Scientist: How does a small binder grip a site that mixes an exposed strand edge, greasy methionines and phenylalanines, and charges of both signs? The target is a GLPGLI family protein from Rhodothermales, possibly just one domain of it.

The target sequence is MRHLVLLLALFLSVPALAQEGTVRYEITTRLDIELPPEMQHMADQFPSTMTASKLLHFDESSSLLVAAPEAEEEDEDFSSGGMRVMFRRAQEENALYVDRDAGTSVEKRDFMGRTFLIDGEPEPLAWRLTDEQSEFLGYPCMKATAMRDTVAVEAWFTPEIPVSAGPEDFGGLPGLILVLTLDDARQTFIAREVTLEPLAEGTIAAPEDGRRVTEEEFTTIMKEKIEEMQKAYGGRRGGFTIRG

Our starting design, a 76-residue minibinder, is MEKELKEIIFEFSAGNSTYIIELIYDDDPDDDERELVKEAVKVIESLIAKLASGNPNDSDSSIYVHKRKDKSSINK

Structure prediction before any mutation:
Amino acid sequence: MRHLVLLLALFLSVPALAQEGTVRYEITTRLDIELPPEMQHMADQFPSTMTASKLLHFDESSSLLVAAPEAEEEDEDFSSGGMRVMFRRAQEENALYVDRDAGTSVEKRDFMGRTFLIDGEPEPLAWRLTDEQSEFLGYPCMKATAMRDTVAVEAWFTPEIPVSAGPEDFGGLPGLILVLTLDDARQTFIAREVTLEPLAEGTIAAPEDGRRVTEEEFTTIMKEKIEEMQKAYGGRRGGFTIRG
Amino acid sequence: MEKELKEIIFEFSAGNSTYIIELIYDDDPDDDERELVKEAVKVIESLIAKLASGNPNDSDSSIYVHKRKDKSSINK
Repeated sequence: MRHLVLLLALFLSVPALAQEGTVRYEITTRLDIELPPEMQHMADQFPSTMTASKLLHFDESSSLLVAAPEAEEEDEDFSSGGMRVMFRRAQEENALYVDRDAGTSVEKRDFMGRTFLIDGEPEPLAWRLTDEQSEFLGYPCMKATAMRDTVAVEAWFTPEIPVSAGPEDFGGLPGLILVLTLDDARQTFIAREVTLEPLAEGTIAAPEDGRRVTEEEFTTIMKEKIEEMQKAYGGRRGGFTIRG
Repeated sequence: MEKELKEIIFEFSAGNSTYIIELIYDDDPDDDERELVKEAVKVIESLIAKLASGNPNDSDSSIYVHKRKDKSSINK
């Protein structure tokens, strides 16, 4: 059948690959360290930012955010006389699964040597689309703004990847978020790589290993543990743990 | 004896991340070093408070003090 070419042309009319893949976000946090006058001579020994990388695996209806294996956090080390300060991000298996169709999430979080699975229902943001346009990683992007509680959020999303996903539990825009800023850019998420290809089976799955709690229950557990430590160490307020 | 050190470890959570800040100093500091350590602790605590402010229900700070009998510290 030399006329099967027409059937093949009809078969190619379904462009599904633009709706799943992986984004590597670089996360930059501005530290805004305020030094007292007696420490101003050490100002260049303190970092002005911290960076981290995470991977977002996404498809049409869900996403999984995990730590990036290849993007290690920089250890900050400085010396001044006999004193040294090191800044680093803990190695952890934290993850955030989001089911956008159900409006639910599961966060895997380590806390004091225990693993918790925190069930959530992310509240959709009231995005305001703007007429600002830019380009990131070769994708045309539009800017949207929102408020989460008292924190200003700005997002640049691309409609060329028509998936309502983004870093953390941000989403709900008609395209993938490639750049997101919080709190006057004190924290910034920037897509550094986007790979649009079919994901291996099971790549996006809700984490299952841990004690399942609600967000309210987890908050209570944290507060009780902090109080327990405060009683053991003489009642310091503010969540300090002192081991000697 | 000259290389006895103390460590103060600040472990805190902000967002979906856990951070560690380690302050290492001489176990027997002179008055100038002692004052510098006190100011560094205040700076670190202020930084932790800023980093946790966007998620007050997730704010958790831990300070670990270790006394080490060692001529070297974190690089060994």

Colleague: The binder's second strand pairs with the target's strand from Arg84 to Ala90, while its helix lies against the target's Leu31 to Met42 stretch. All structures and effects here come from computation, not experiment.

Scientist: Each variant is made from the best design so far, the incumbent, and compared with it. The binder's Glu39 lies against the target's Met39 and similarly charged Glu38. What's the verdict on E39Y?

Colleague: Unfavourable, with weaker predicted binding. Tyr39 keeps both neighbours, adds the target's Pro36 and removes the charge conflict, so the contacts don't explain the loss.

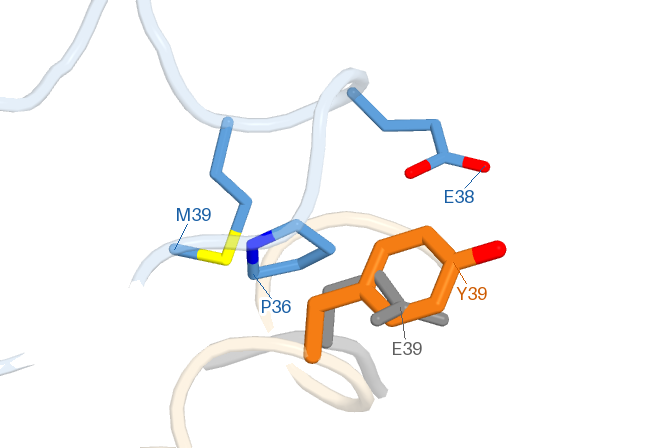
E39Y beside the target's Pro36, Glu38 and Met39, with the old side chain gray, the new one orange and target residues blue. The close-ups each come from a single predicted structure, whose polar contacts are dashed; the text counts only contacts that most of the models share.

Scientist: The binder's Tyr25 rests on the target's Met83. Does Y25D hurt or help?

Colleague: It hurts predicted binding badly, leaving no reliable model of the complex. A small, charged aspartate is probably a poor substitute for a ring against methionine.

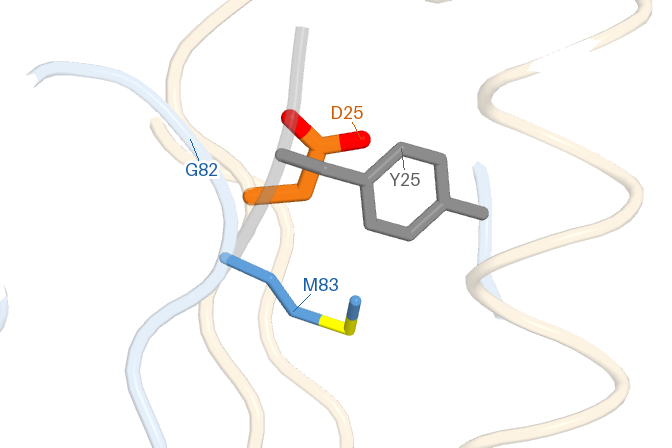
Y25D near the target's Gly82 and Met83.

Scientist: What's E45P+I63V likely to do? The binder's Glu45 contacts the target's Phe240, and its Ile63 only grazes that region.

Colleague: Likely diminish binding greatly; no dependable pose emerges. Proline in mid-helix is the natural suspect, as it breaks backbone hydrogen bonding, but the mutations aren't separated.

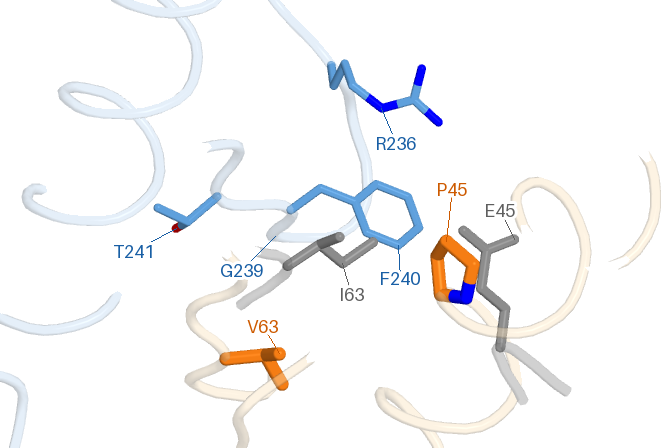
E45P+I63V laid onto the earlier pose, near the target's Arg236, Gly239, Phe240 and Thr241.

Scientist: The binder's Leu47 nestles against the target's Leu31, Ile33 and Phe87, while its Ser73 has no lasting partner. True or false: L47N+S73R binds less tightly than the incumbent.

Colleague: False; predicted binding is roughly equal, in a shifted pose. Asn47 keeps only the target's Ile33 but hydrogen-bonds to its Glu34 backbone, and Arg73 forms a salt bridge with its Asp75. Polar gains may offset the lost packing.

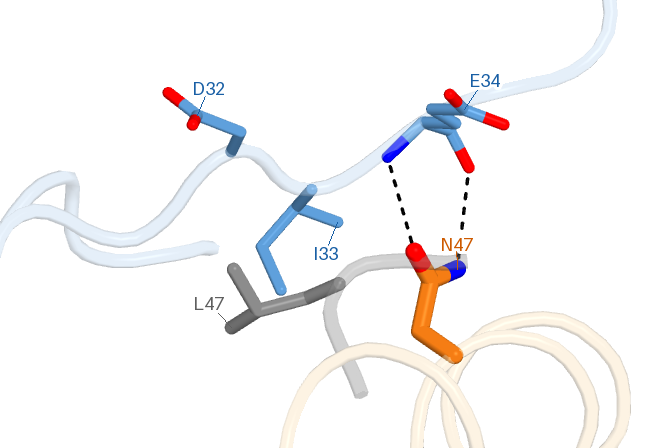
L47N by the target's Asp32, Ile33 and Glu34, with the old binder laid onto the new pose.

Scientist: Would swapping to L47M+S61A+V65P improve our hit? Besides that leucine, it changes the binder's unengaged Ser61 and its Val65, which touches the target's Ile242.

Colleague: No, it's predicted to be a lateral change. The pose moves, Ala61 makes little contact and Pro65 meets the target's Tyr233. Met47 keeps leucine's partners, so a flexible hydrophobic substitute seems tolerated.

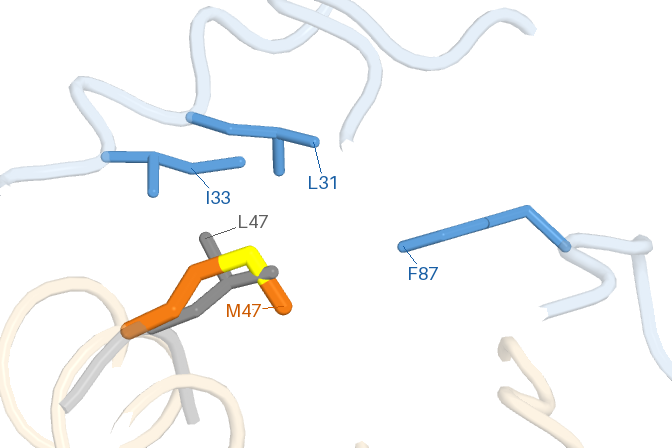
L47M against the target's Leu31, Ile33 and Phe87.

Scientist: What's the verdict on E39D+N57P+S61D? The binder's Glu39 still adjoins the target's Glu38 and Met39; its loop residues Asn57 and Ser61 hold nothing steadily.

Colleague: Unfavourable, with weaker modelled binding. Asp39 remains near the target's Glu38 charge but stops packing against it, Pro57 reaches the target's Val151, and Asp61 finds no partner. Any of the three could be responsible.

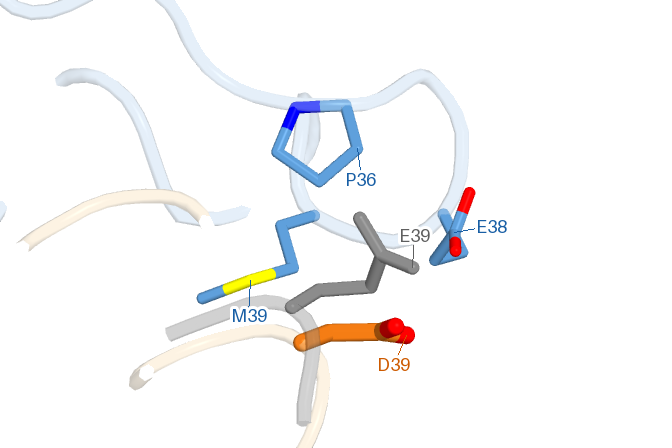
E39D beside the target's Pro36, Glu38 and Met39.

Scientist: The binder's Thr18 pairs backbones with the target's Ala90 and hydrogen-bonds to its Glu92. On the binder's helix, Val43 touches the target's Leu35. Does T18W+V43L hurt or help?

Colleague: It hurts severely in the prediction, which settles on no trustworthy pose. Both side chains grow, so crowding at either place is plausible.

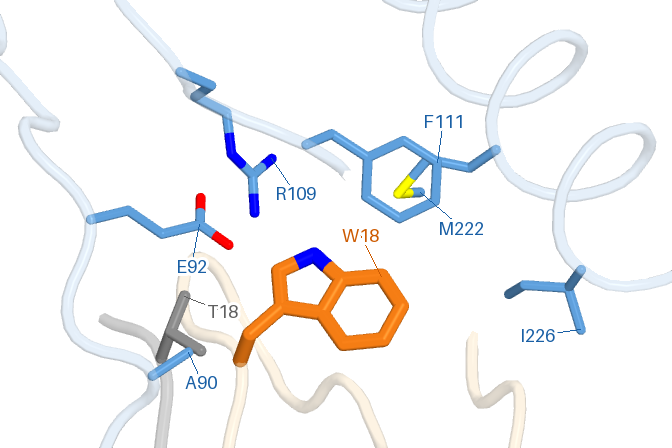
T18W with the target's Ala90, Glu92, Arg109 and Phe111.

Scientist: What's L36F+V43L+S73A likely to do? The binder's Leu36 sits among the target's Met39, Met42 and Met83, Val43 meets the target's Leu35, and the binder's Ser73 is free.

Colleague: Likely diminish binding sharply, again without a credible complex. V43L is common to this variant and the previous one, hinting at limited room there, though phenylalanine could also crowd the methionines.

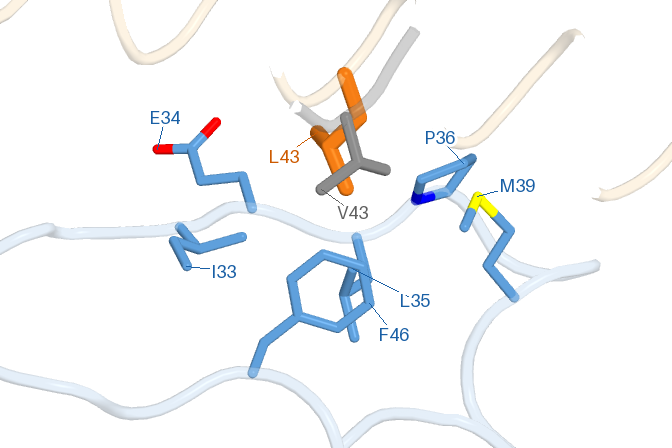
V43L near the target's Ile33, Leu35, Pro36, Met39 and Phe46.

Scientist: Back to the binder's Glu39, against the target's Glu38 and Met39. True or false: E39M binds less tightly than the incumbent.

Colleague: False; computed binding is about equal. Methionine keeps both neighbours without the charge. Taken with the tyrosine, that suggests repulsion isn't limiting here, and a long, flexible shape may matter more.

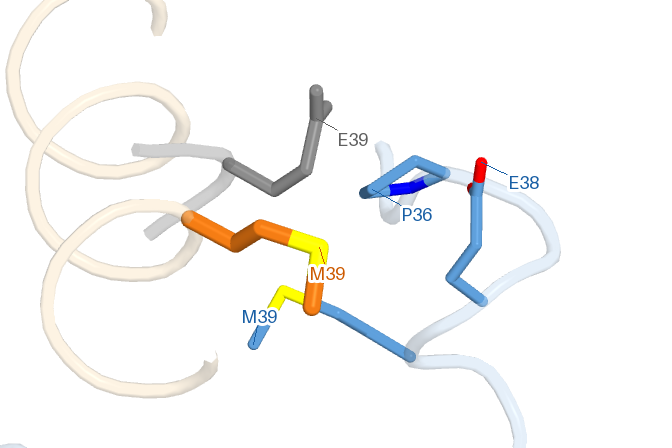
E39M beside the target's Pro36, Glu38 and Met39.

Scientist: Neither Asn57 in the binder's loop nor Ser62 in its third strand has a steady partner. Would N57K+S62Y improve our hit?

Colleague: Yes, a predicted improvement, and it becomes the incumbent. Tyr62 settles on the target's Ile226, while Lys57 only skims its Glu107, Arg148 and Asp169. The binder's Thr18 loses a hydrogen bond to the target's Glu92. New hydrophobic contact may explain the gain, though neither mutation is isolated.

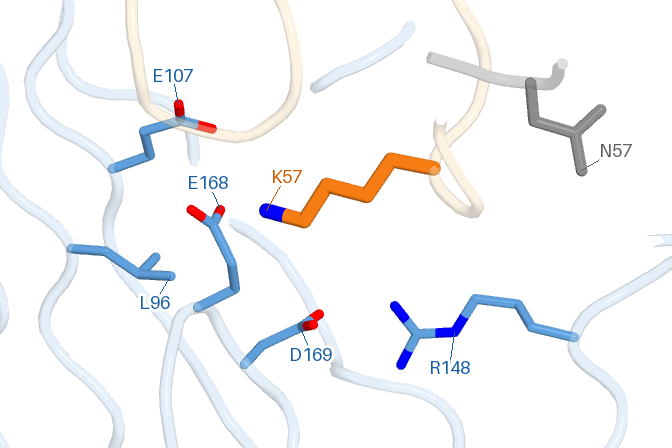
N57K near the target's Glu107, Arg148, Glu168 and Asp169, with the old binder laid onto the new pose.

Scientist: What's the verdict on Y19L+V37G+E39A? The binder's Tyr19 contacts the target's Met50, Val37 contacts its Met83, and Glu39 is near its Glu38.

Colleague: Very unfavourable, with much weaker predicted binding. Leu19 retains the target's Met50 and Ala39 finds its Met42 and Phe46, but Gly37 all but leaves its Met83. The pose shifts, and the binder's Asn16 loses bonds to the target's Lys54, Asn94 and Glu107. Glycine may also loosen the helix.

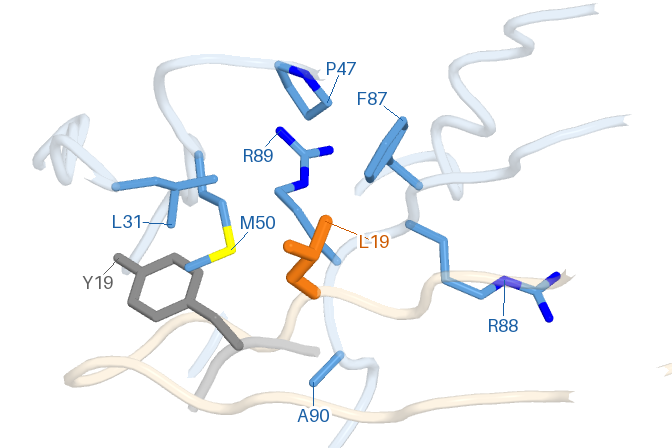
Y19L among the target's Leu31, Met50, Phe87 and Arg89.

Scientist: In the incumbent, Asn16 bonds through its backbone to the target's Lys54, Asn94 and Glu168, and also to its Glu107. The binder's Ile20 and Ile24 pair with the target's Arg88 and Arg84, respectively. Does N16V+I20D+I24Y hurt or help?

Colleague: It hurts, by the prediction. Val16 trades those hydrogen bonds for packing on the target's Lys54 and Leu96. Strand pairing survives and Tyr24 reaches the target's Met86, but Asp20 gives up isoleucine's packing on its Arg88 and Ala90. Either loss could matter.

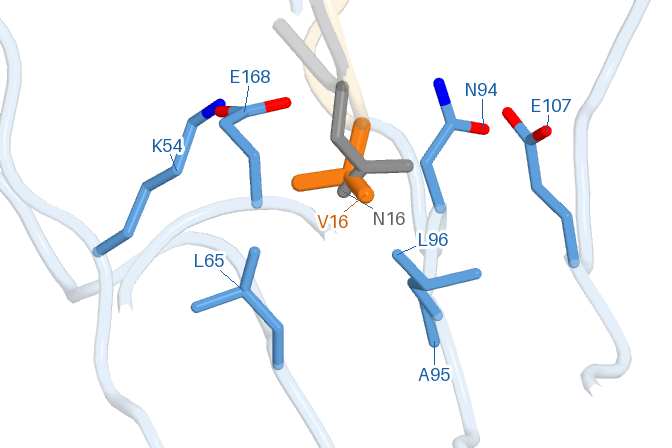
N16V near the target's Lys54, Asn94, Leu96, Glu107 and Glu168.

Scientist: What's E22Q+K57L+Y62D likely to do? The binder's Glu22 forms a salt bridge with the target's Arg88, the binder's Lys57 makes only glancing contacts, and Tyr62 covers the target's Ile226.

Colleague: Likely diminish binding. Gln22 keeps a hydrogen bond to that arginine, Leu57 brushes the target's Gln187, and Asp62 forms salt bridges with its Arg109 and Arg243. These may not repay the lost ion pair and aromatic packing; the binder's Asn16 also loses backbone bonds.

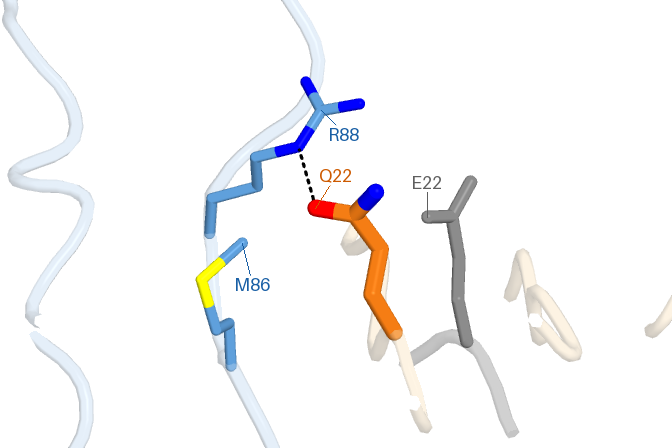
E22Q beside the target's Met86 and Arg88.

Scientist: The binder's Lys6, Glu35 and Asn75 all lack steady target contacts. True or false: K6W+E35K+N75D binds less tightly than the incumbent.

Colleague: False; it's predicted to bind more tightly, and takes over as incumbent. Trp6 lies on the target's Gly238 and Gly239, the binder's Tyr25 now engages that Gly238, and its Lys38 meets the target's Phe240. Glycines leave backbone exposed for a flat ring, which may help. Lys35 and Asp75 stay unengaged, though indirect effects are possible.

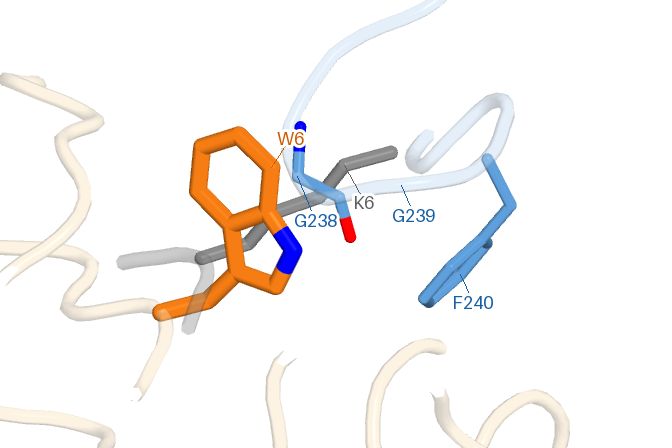
K6W by the target's Gly238, Gly239 and Phe240.

Scientist: The binder's Asn16 now hydrogen-bonds to the target's Lys54, Glu107 and Glu168, and touches its Leu65. Would N16G improve our hit?

Colleague: Yes, a modelled improvement, so it's the new incumbent. Gly16 keeps just the backbone bond to Lys54, which valine lacked. Elsewhere, the binder's Asn55 bonds to the target's Arg148 and its Lys57 meets the target's Glu168. Perhaps glycine eases the turn and lets the other loop settle.

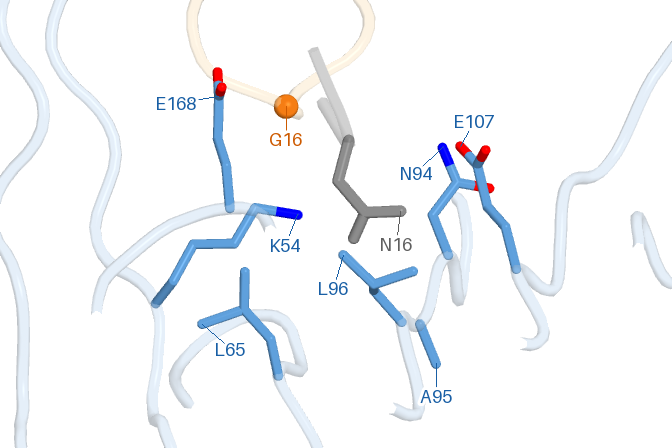
N16G near the target's Lys54, Leu65, Glu107 and Glu168.

Scientist: What's the verdict on G15N+D58N+I63M? The binder's Gly15 makes faint contacts, its Ile63 none that last, and Asp58 hydrogen-bonds to the target's Gln187 while near its Glu168.

Colleague: Unfavourable, with weaker predicted binding. Asn15 takes up the bond to Gln187, Asn58 disengages, and Met63 reaches the target's Gln230 and Ile242. The binder's Lys57 loses a salt bridge to the target's Asp169. Disturbed loops may outweigh the additions.

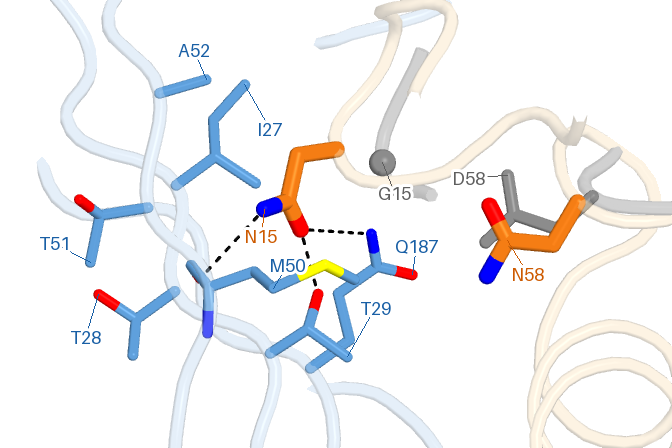
G15N+D58N with the target's Ile27, Thr29, Ala52 and Gln187.

Scientist: Does S17T+T18P+G54R hurt or help? The binder's Ser17 grazes the target's Ala52, Lys54 and Arg89. Thr18 pairs with the target's Ala90, and Gly54, ending the binder's helix, hardly reaches the target's Asp183.

Colleague: It helps predicted binding, and becomes the incumbent. Thr17 packs against the target's Ala52 and Arg89, and Pro18 preserves the pairing, presumably through its carbonyl. Arg54 forms a salt bridge with the target's Asp183 and bonds to its Arg30 backbone, despite its positive Arg186 nearby. That reach looks useful, but the three mutations share the credit.

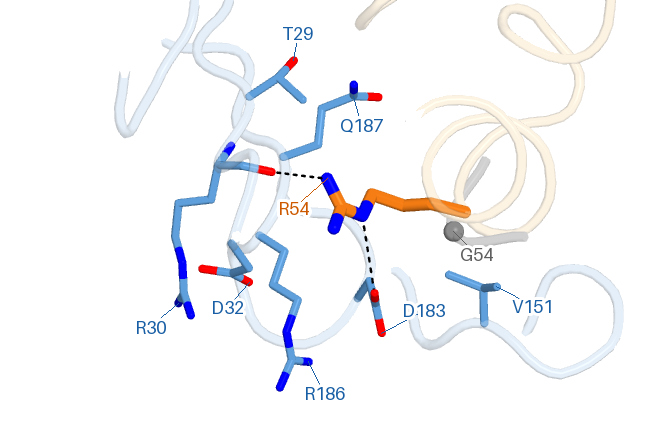
G54R among the target's Arg30, Asp32, Asp183 and Arg186.

Scientist: The binder's Ile24 pairs backbones with the target's Arg84. What's I24D likely to do?

Colleague: Likely nothing to binding, so the incumbent stays. Asp24 keeps the pairing and adds a salt bridge to that arginine. An exposed ion pair may barely repay the water it displaces, and aspartate suits strands poorly.

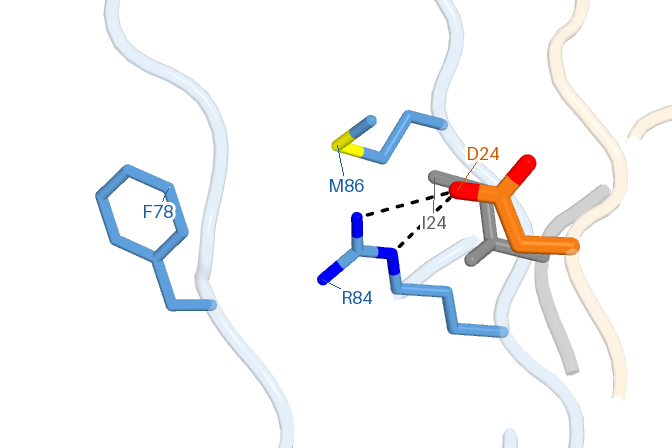
I24D near the target's Phe78, Arg84 and Met86.

Scientist: Which design comes out best overall?

Colleague: The one carrying K6W+N16G+S17T+T18P+E35K+G54R+N57K+S62Y+N75D. It's predicted to bind far better than the start, with a confidently modelled interface.

Its sequence is MEKELWEIIFEFSAGGTPYIIELIYDDDPDDDERKLVKEAVKVIESLIAKLASRNPKDSDSYIYVHKRKDKSSIDK

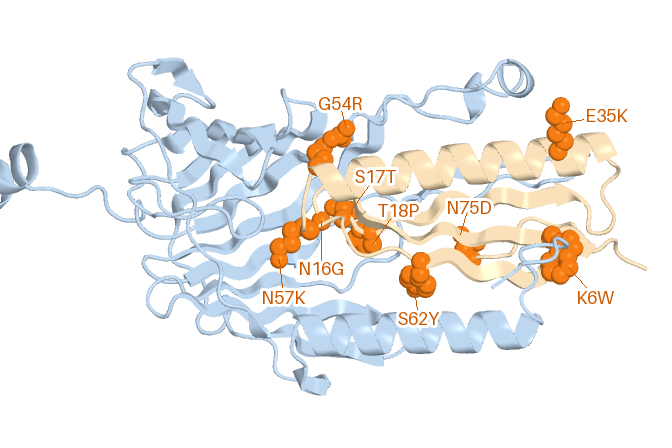
The final complex, with the target pale blue, the binder pale orange and side chains that differ from the start as orange spheres.

Scientist: So what does this target want from a binder?

Colleague: The predictions favour a strand, binder positions 18 to 24, paired with the target's Arg84 to Ala90. Along it, they favour hydrophobic residues at 19 to 21 and 23, glutamate at 22 facing the target's Arg88, and tyrosine at 25 on its Met83. The binder's helix supplies aliphatic packing from 36, 37, 43, 47 and 51, with some latitude at 47.

Around that core, they favour glycine at binder position 16. With less certainty, since these arrive in groups, they favour aromatics at 6 and 62 for the target's Gly238 and Ile226, threonine and proline at 17 and 18, and arginine at 54 for its Asp183.

They argue against aspartate at binder position 25 and tyrosine at 39, and more tentatively against proline or glycine in mid-helix and extra bulk at 36 or 43. Adding a salt bridge or removing a like charge doesn't, by itself, ensure tighter predicted binding.